# Exploring an antibody interface with a UPF0102 protein

The surface we are looking at belongs to UPF0102 protein A4V03_14130, from Bacteroidota. An antibody Fv covered an aromatic, proline-rich loop near the target's C-terminus, a neighboring helix, and several nearby glutamates.

Here is the target: MAEHNDLGKSGENAAVAYLEQKGYLIRDRNWRKGHFELDIVAAKDNELVVVEVKTRSDTLFAAPEDAVDLPKIRRTVRAADAYIKLFQIDNPVRFDIITVVGNDGNFKVEHIEEAFYPPLY

And here is the starting antibody: VH: QVQLVQSGAEVKKPGASVKVSCKASGYDSEGSYINWMRQAPGQGLEWMGWIFFLFDFPKYADKFQGRVTFTLDTSISTAYMELSRLRSDDTAVYYCARQHILRDRALDYWGQGTLVTVSS VL: DVVMTQSPLSLPVTLGQPASISCRSSQSLLLSSGSNSLHWYLQKPGQSPQLLIYKASNRASGVPDRFSGSGSGTDFTLKISRVEAEDVGVYYCMQSKKFPYTFGQGTKLEIK

Folding the sequences together gives this model.
């Protein structure tokens, strides 16, 4: 058991709880197929919502631009495309980022709706 | 320091095309959109669309679809806006502005503007 | 398109007095996060626009605390508690919830 997974799992639980409180239906968590991975796949208002969760222990003052994991965003887009094809999704697809900062029991959640628009074809 | 520096003023005849550059510096440009706006003399701001550096993926306001093209040269962190089939009412100052994906959908840094004059 | 309507369009103000600018949208700008996708810009004479307020109520970096934003949904207000000479220019609200992004007509603030 790797202890470093506990913070990430706790942050993901906070993001799921936030989304459910806001009326999102959770379709999948930690979806995997081959090398494809998606943190959260949710649905609301006839949209499929792919959510990337970023969990940090603290110190929000670090440069916000440095928090962007661009290779991960590229992988998320590829994984979402595979998900859409596998489950034959014909709804609009939206990409959100949820930032979770803090420790167990004291997470601050920030939700960036439609953080980016990738070319999905 | 985040900076957007635009190319210089241009004078064009009706029917020509113009290409305005916007060079981004002081941050990793791949995590952002460059938005394009214009402002006709004495008038307000009009959004033309954006381009996402990461995917080289443009979106155009319907009004400009078919006349405007956004492109990138990622090796020099530069975005371009090309407007074709110019008319006299395309005379305006053209602005680029940054929209970062981890910020909000606010335009937090603006270029200095590029005056494009279309006259016969 | 979401129509953004500012009031007033011309705002003469005495130095040191408060000023208030209204912005109304034809559709709600409220996101499911509880934030509003509404921003305020100042264009000083001869300059490009600069961000003042983002998400209705957050001051951008370097913006004096005499500037404040408020409102939610369709009705938004920018307030200046004490107008200074450097505040002269045209103020724009902008929505970024729906494409195309749209601006209000602008409010020209002048010292009378």
């Amino acid at each position: 058991m790797a202890e470093h997974n506990d913070l990430g799992k706790s942050g993901e639980n906070a993001a799921v709880a936030y989304l459910e409180q806001k009326g999102y239906l959770i379709r999948d968590r930690n979806w995997r197929k081959g090398h494809f991975e998606l943190d959260i796949v949710a649905a609301k208002d006839n949209e499929l919502v792919v959510v990337e969760v970023k969990t940090r222990s603290d110190t929000l003052f670090a440069a916000p631009e440095d928090a962007v994991d661009l290779p991960k965003i590229r992988r998320t887009v590829r994984a979402a495309d595979a998900y859409i094809k596998l489950f034959q999704i014909d709804n609009p697809v939206r990409f959100d980022i949820i930032t979770v900062v803090g420790n167990d029991g004291n997470f601050k959640v920030e939700h960036i709706e439609e953080a980016f628009y990738p070319p999905l074809y | 320091q985040v900076q957007l520096v635009q190319s210089g003023a241009e004078v064009k005849k009706p029917g020509a095309s113009v290409k305005v550059s916007c060079k981004a510096s002081g941050y990793d440009s791949e995590g952002s959109y460059i938005n394009w706006m214009r402002q006709a003399p004495g008038q307000g701001l009009e959004w033309m669309g954006w381009i996402f550096f990461l995917f080289d993926f443009p979106k155009y306001a319907d009004k400009f679809q078919g006349r405007v093209t956004f492109t990138l040269d990622t090796s020099i962190s530069t975005a371009y806006m090309e407007l074709s089939r110019l008319r006299s009412d395309d005379t305006a100052v053209y602005y680029c502005a940054r929209q970062h994906i981890l910020r909000d959908r606010a335009l937090d840094y603006w270029g200095q503007g590029t005056l494009v004059t279309v006259s016969s | 398109d979401v129509v953004m309507t500012q009031s007033p369009l011309s705002l003469p103000v005495t130095l040191g007095q408060p000023a208030s600018i209204s912005c109304r949208s034809s559709q709600s700008l409220l996101l499911s996060s509880g934030s509003n996708s509404l921003h305020w810009y100042l264009q000083k004479p001869g300059q490009s626009p600069q961000l003042l307020i983002y998400k209705a109520s957050n001051r951008a970096s370097g913006v004096p605390d005499r500037f404040s934003g408020s409102g939610s949904g369709t009705d938004f207000t920018l307030k200046i508690s004490r107008v200074e000479a450097e505040d002269v220019g045209v103020y724009y609200c902008m929505q970024s919830k729906k494409f195309p992004y749209t601006f209000g007509q602008g409010t020209k603030l002048e010292i009378k």

Numbering runs sequentially along each chain. H: and L: mark the antibody's heavy and light chains, and residues without a prefix are the target's. Each mutant was built on, and compared with, the best design so far, which we will call the reference. However plausible, these structures and binding effects were computed, never measured.

## L:S33->V

L:S33->V, placed in the reference, shifted predicted binding unfavorably. This CDR-L1 serine had rested against target H111 and hydrogen-bonded through its backbone to E113. Valine touched both but lost the bond, perhaps because its branched side chain displaced the backbone. Serine stayed.

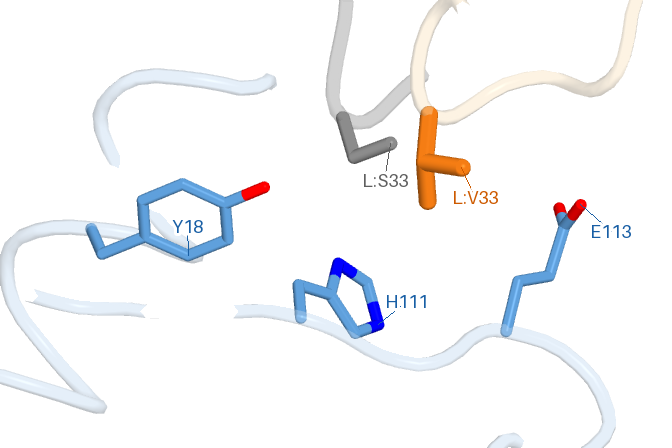
L:S33->V near Y18, H111 and E113, with the old side chain gray, the new one orange and target residues blue. Throughout, dashed lines are the polar contacts of just the one model drawn; the text follows the consensus of the predictions, so the two can differ.

## H:R105->N

Next came H:R105->N, and predicted affinity worsened sharply. In CDR-H3, arginine had formed a salt bridge with E114. The mutant could not be placed reliably on the target, so we cannot blame that bridge specifically. Asparagine may simply have been too short to reach the target's loop, and it was dropped.

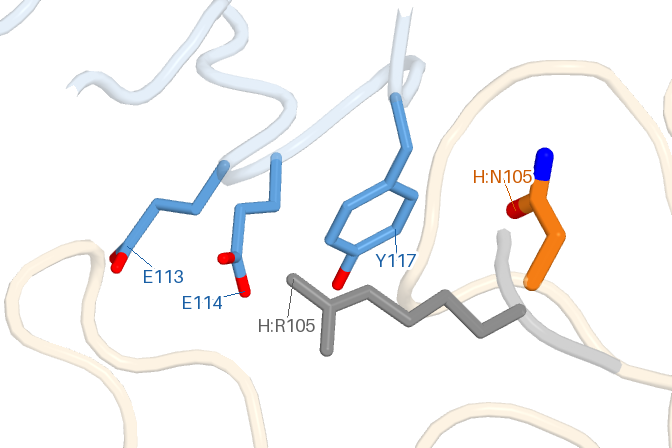
H:R105->N, laid onto the earlier design's pose, near E113, E114 and Y117.

## H:F52->Y

The H:F52->Y mutant was weighed against the reference, and its modelled binding was judged far worse. This CDR-H2 phenylalanine had lain against F116, whereas tyrosine yielded no trustworthy complex. The two differ by just a hydroxyl, which suggests a snug, nonpolar site with nowhere to put one. Phenylalanine remained.

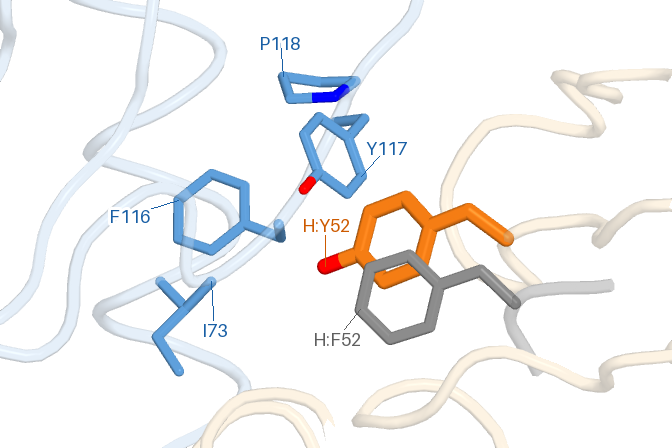
H:F52->Y beside I73, F116, Y117 and P118.

## L:S32->D

L:S32->D versus the reference: stronger predicted binding. This CDR-L1 serine had hydrogen-bonded to Y24 and E113. Aspartate kept the Y24 bond and a backbone bond to E113, and added a backbone bond to K22 and a salt bridge with K44. Notice that it also put a negative charge beside E113. The new partners presumably outweighed that repulsion, and this mutant became the reference.

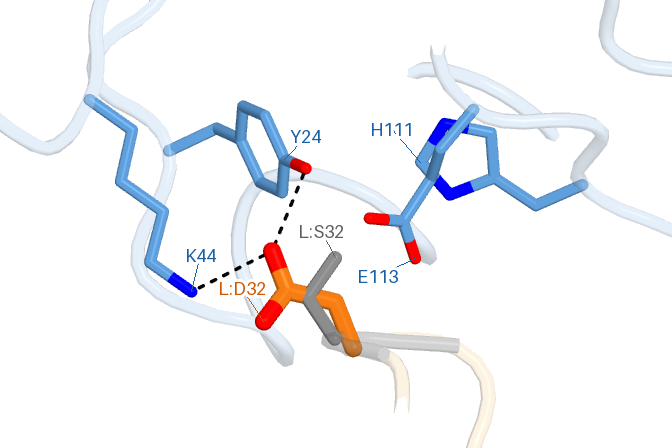
L:S32->D among target residues Y24, K44, H111 and E113.

## H:Q99->H, L:D32->S, L:S96->A and L:K98->H

The predicted outcome for H:Q99->H, L:D32->S, L:S96->A and L:K98->H together was a wash. Restoring serine gave up the K44 salt bridge but retained hydrogen bonds to K22, Y24 and E113. The other positions, in CDR-H3 and CDR-L3, made no lasting target contact before or after.

Elsewhere, H:H100 left P64, H:L102 left A67, and H:R105 lost its bridge to E114. Gains and losses may have cancelled, but this mutant could not separate them. The reference stood.

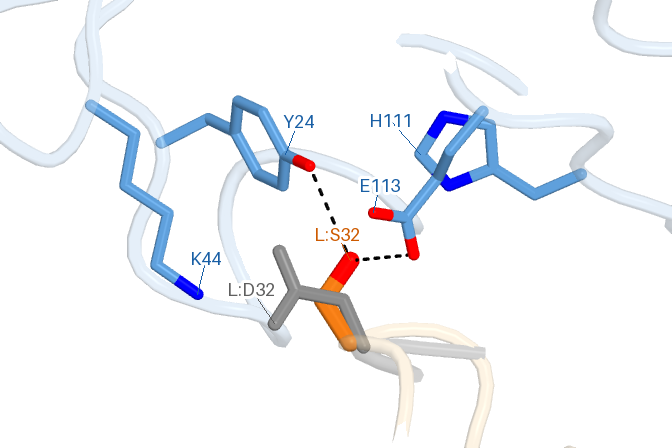
L:D32->S with target residues Y24, K44, H111 and E113.

## H:F57->Y, H:D104->H, L:N58->T and L:S96->A

H:F57->Y, H:D104->H, L:N58->T and L:S96->A, introduced together, shifted computed binding favorably. In CDR-H2, tyrosine kept phenylalanine's contacts with Y117 and P119 and also reached P118. In CDR-H3, aspartate had only grazed I112, while histidine settled against I112 and E110 and hydrogen-bonded to the latter. Removing an acid near a glutamate makes chemical sense.

Neither light-chain position engaged the target, and the contacts of H:H100 with P64 and H:L102 with A67 disappeared. The heavy-chain mutations offer the more visible explanation, but none was tested alone. All four entered the reference.

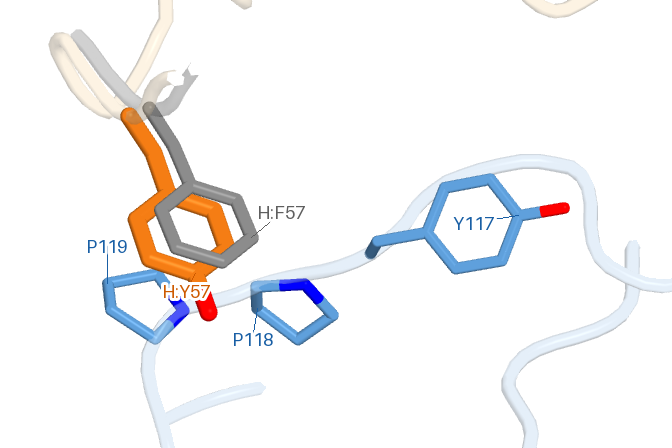
H:F57->Y alongside Y117, P118 and P119.

## L:A60->F

With L:A60->F, predicted affinity was maintained. Neither side chain at this CDR-L2 position held on to the target. Elsewhere, H:I101 picked up I97 and F116 while L:L31 let go of E113, with no evident net benefit. Alanine stayed.

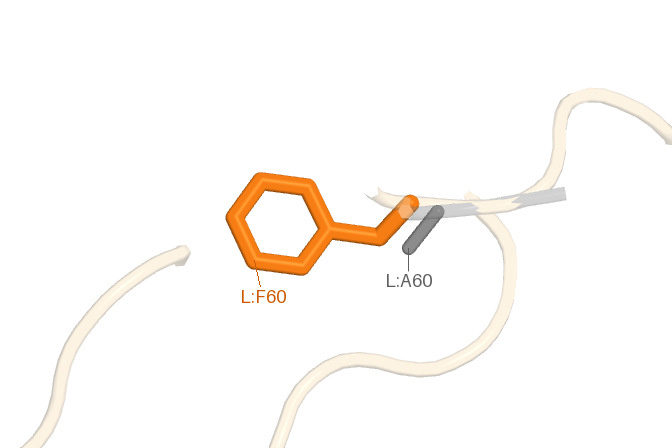
L:A60->F, with no target residue near enough to draw.

## H:Y33->W

The H:Y33->W mutant was compared with the reference, and its predicted binding was judged worse. This CDR-H1 tyrosine had leaned on Y117 and hydrogen-bonded to its backbone. Tryptophan met F116 instead, and H:Y57 lost P118. New packing by H:I101 and H:R105 apparently could not compensate. The hydroxyl's bond probably mattered more than a larger ring, and tyrosine was kept.

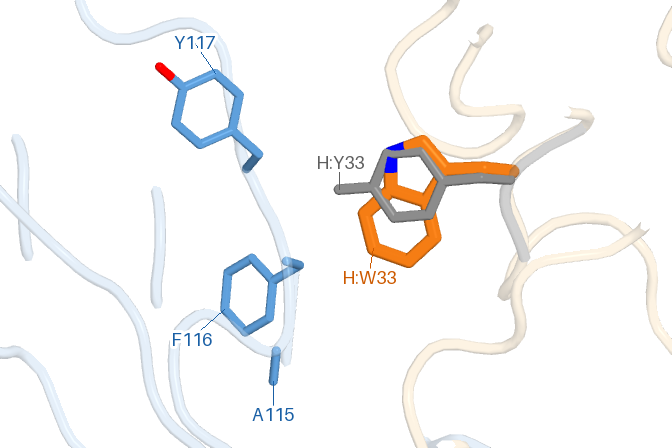
H:Y33->W next to A115, F116 and Y117.

## H:D28->N

H:D28->N versus the reference: equivalent, by prediction. Aspartate and asparagine both just brushed L70 from CDR-H1, so the charge seemed to contribute little. The reference was unchanged.

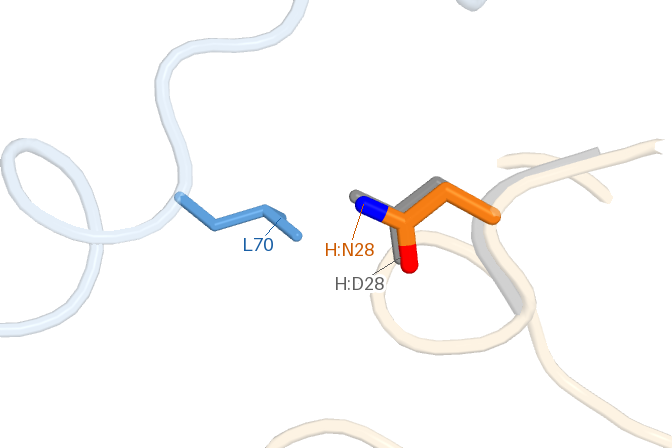
H:D28->N near L70.

## H:D28->M

For H:D28->M, the computed outcome against the reference was a wash. Methionine gave up even aspartate's faint touch on L70, so a longer, greasier side chain apparently found nothing to grip. It was not carried forward.

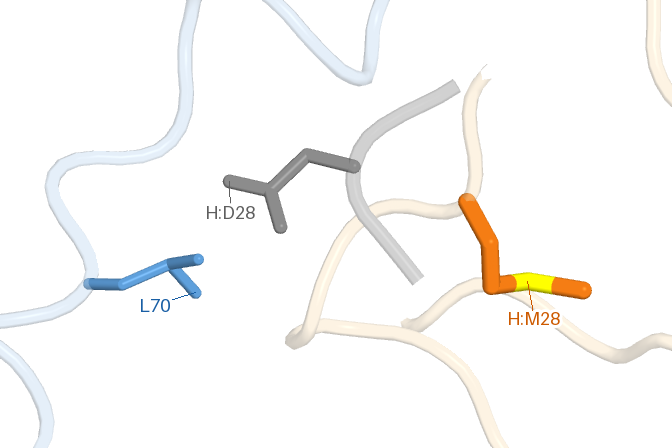
H:D28->M shown with L70.

## H:Q99->H

H:Q99->H, placed alone in the reference, shifted predicted binding favorably. Yet neither glutamine nor histidine made steady contact with the target, so look at the CDR-H3 neighbors. H:I101 gained packing against I97 and F116. H:R105 traded its E114 salt bridge and Y117 contact for a hydrogen bond to the backbone of E113.

Histidine may have reshaped the loop, although the same H:I101 contacts had appeared in mutants that did not improve. The contacts therefore leave the gain partly unexplained. This mutant became the reference.

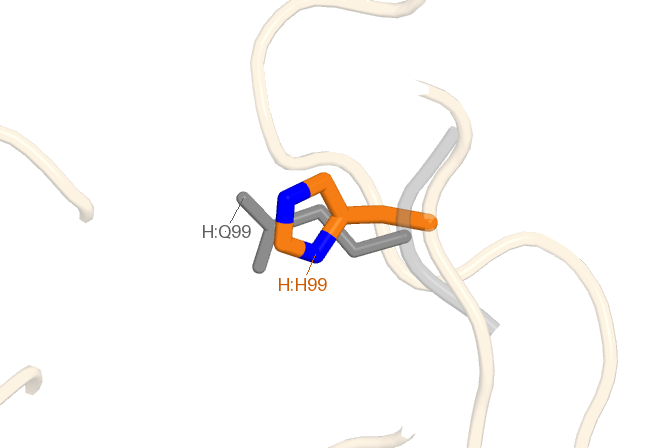
H:Q99->H, with no target residue within drawing range.

## L:A60->F

L:A60->F was tried on this new reference, and expected affinity held level. Again neither residue engaged the target, and this time no contacts changed elsewhere. Alanine was retained.

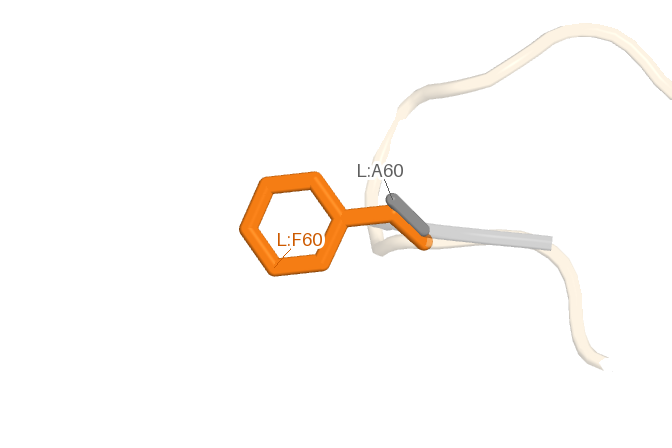
L:A60->F, too far from the target for any of its residues to appear.

## H:E30->Y, H:L54->Q, H:Y57->I and L:S33->Y

The mutant combining H:E30->Y, H:L54->Q, H:Y57->I and L:S33->Y was set against the reference, and its modelled binding was judged far worse. Beforehand, H:E30 had only skimmed L70 and R74, whereas H:L54 had nestled against L70, I73 and R74. H:Y57 had covered Y117 through P119, and the backbone of L:S33 had bonded to E113.

No dependable bound arrangement emerged afterward. A polar glutamine on the helix, a missing ring over the prolines or crowding in CDR-L1 could each have contributed, but we cannot single one out. All four were discarded.

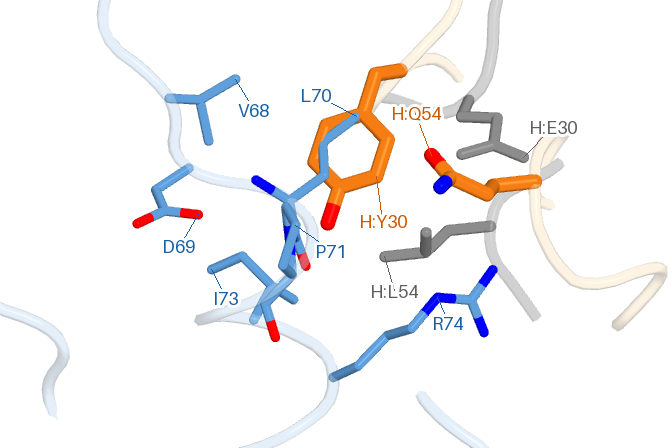
H:E30->Y and H:L54->Q, laid onto the earlier design's pose, near L70, I73 and R74.

## H:D28->N

H:D28->N versus the current reference: equivalent predicted binding. Aspartate's glancing contact with L70 faded with asparagine, again suggesting a peripheral position. The reference stood.

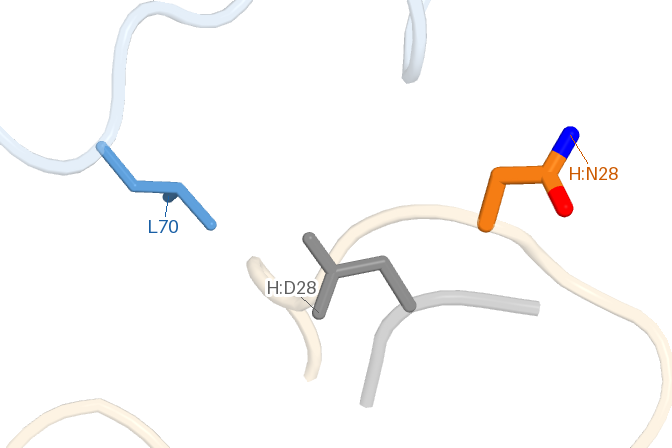
H:D28->N in the vicinity of L70.

## The resulting design

The best design overall carried H:F57->Y, H:Q99->H, H:D104->H, L:S32->D, L:N58->T and L:S96->A, and it was predicted to bind far better than the start.

Here is its sequence: VH: QVQLVQSGAEVKKPGASVKVSCKASGYDSEGSYINWMRQAPGQGLEWMGWIFFLFDYPKYADKFQGRVTFTLDTSISTAYMELSRLRSDDTAVYYCARHHILRHRALDYWGQGTLVTVSS VL: DVVMTQSPLSLPVTLGQPASISCRSSQSLLLDSGSNSLHWYLQKPGQSPQLLIYKASTRASGVPDRFSGSGSGTDFTLKISRVEAEDVGVYYCMQAKKFPYTFGQGTKLEIK

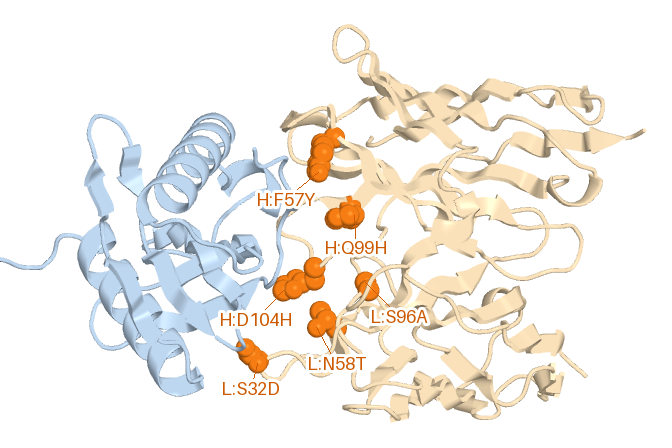
The whole final complex, with the target pale blue, the binder pale orange and side chains that differ from the start as orange spheres.

So what did this target want? The predictions favored an aromatic cradle for the loop from F116 to P119, built from H:Y33, H:W50, H:F52, H:F55, H:Y57 and L:F99. Beside it, the aliphatic H:L54 covered the helix around I73, while H:I101 and H:L102 met I97.

Around that core, they favored matched polar partners: aspartate at L:32 for K44, a small serine at L:33 by E113, and a long arginine at H:105, which ended up bonding to the target's backbone. H:R98 paired with E65, and H:H104 and L:K55 with E110, though their separate contributions were untested. Histidine at H:99 seemed to help indirectly.

The substitutions tried at H:28 and L:60 bought nothing. What the predictions argued against was adding a hydroxyl at H:52, replacing tyrosine with tryptophan at H:33, shortening H:105 to asparagine, or putting a bulkier side chain at L:33.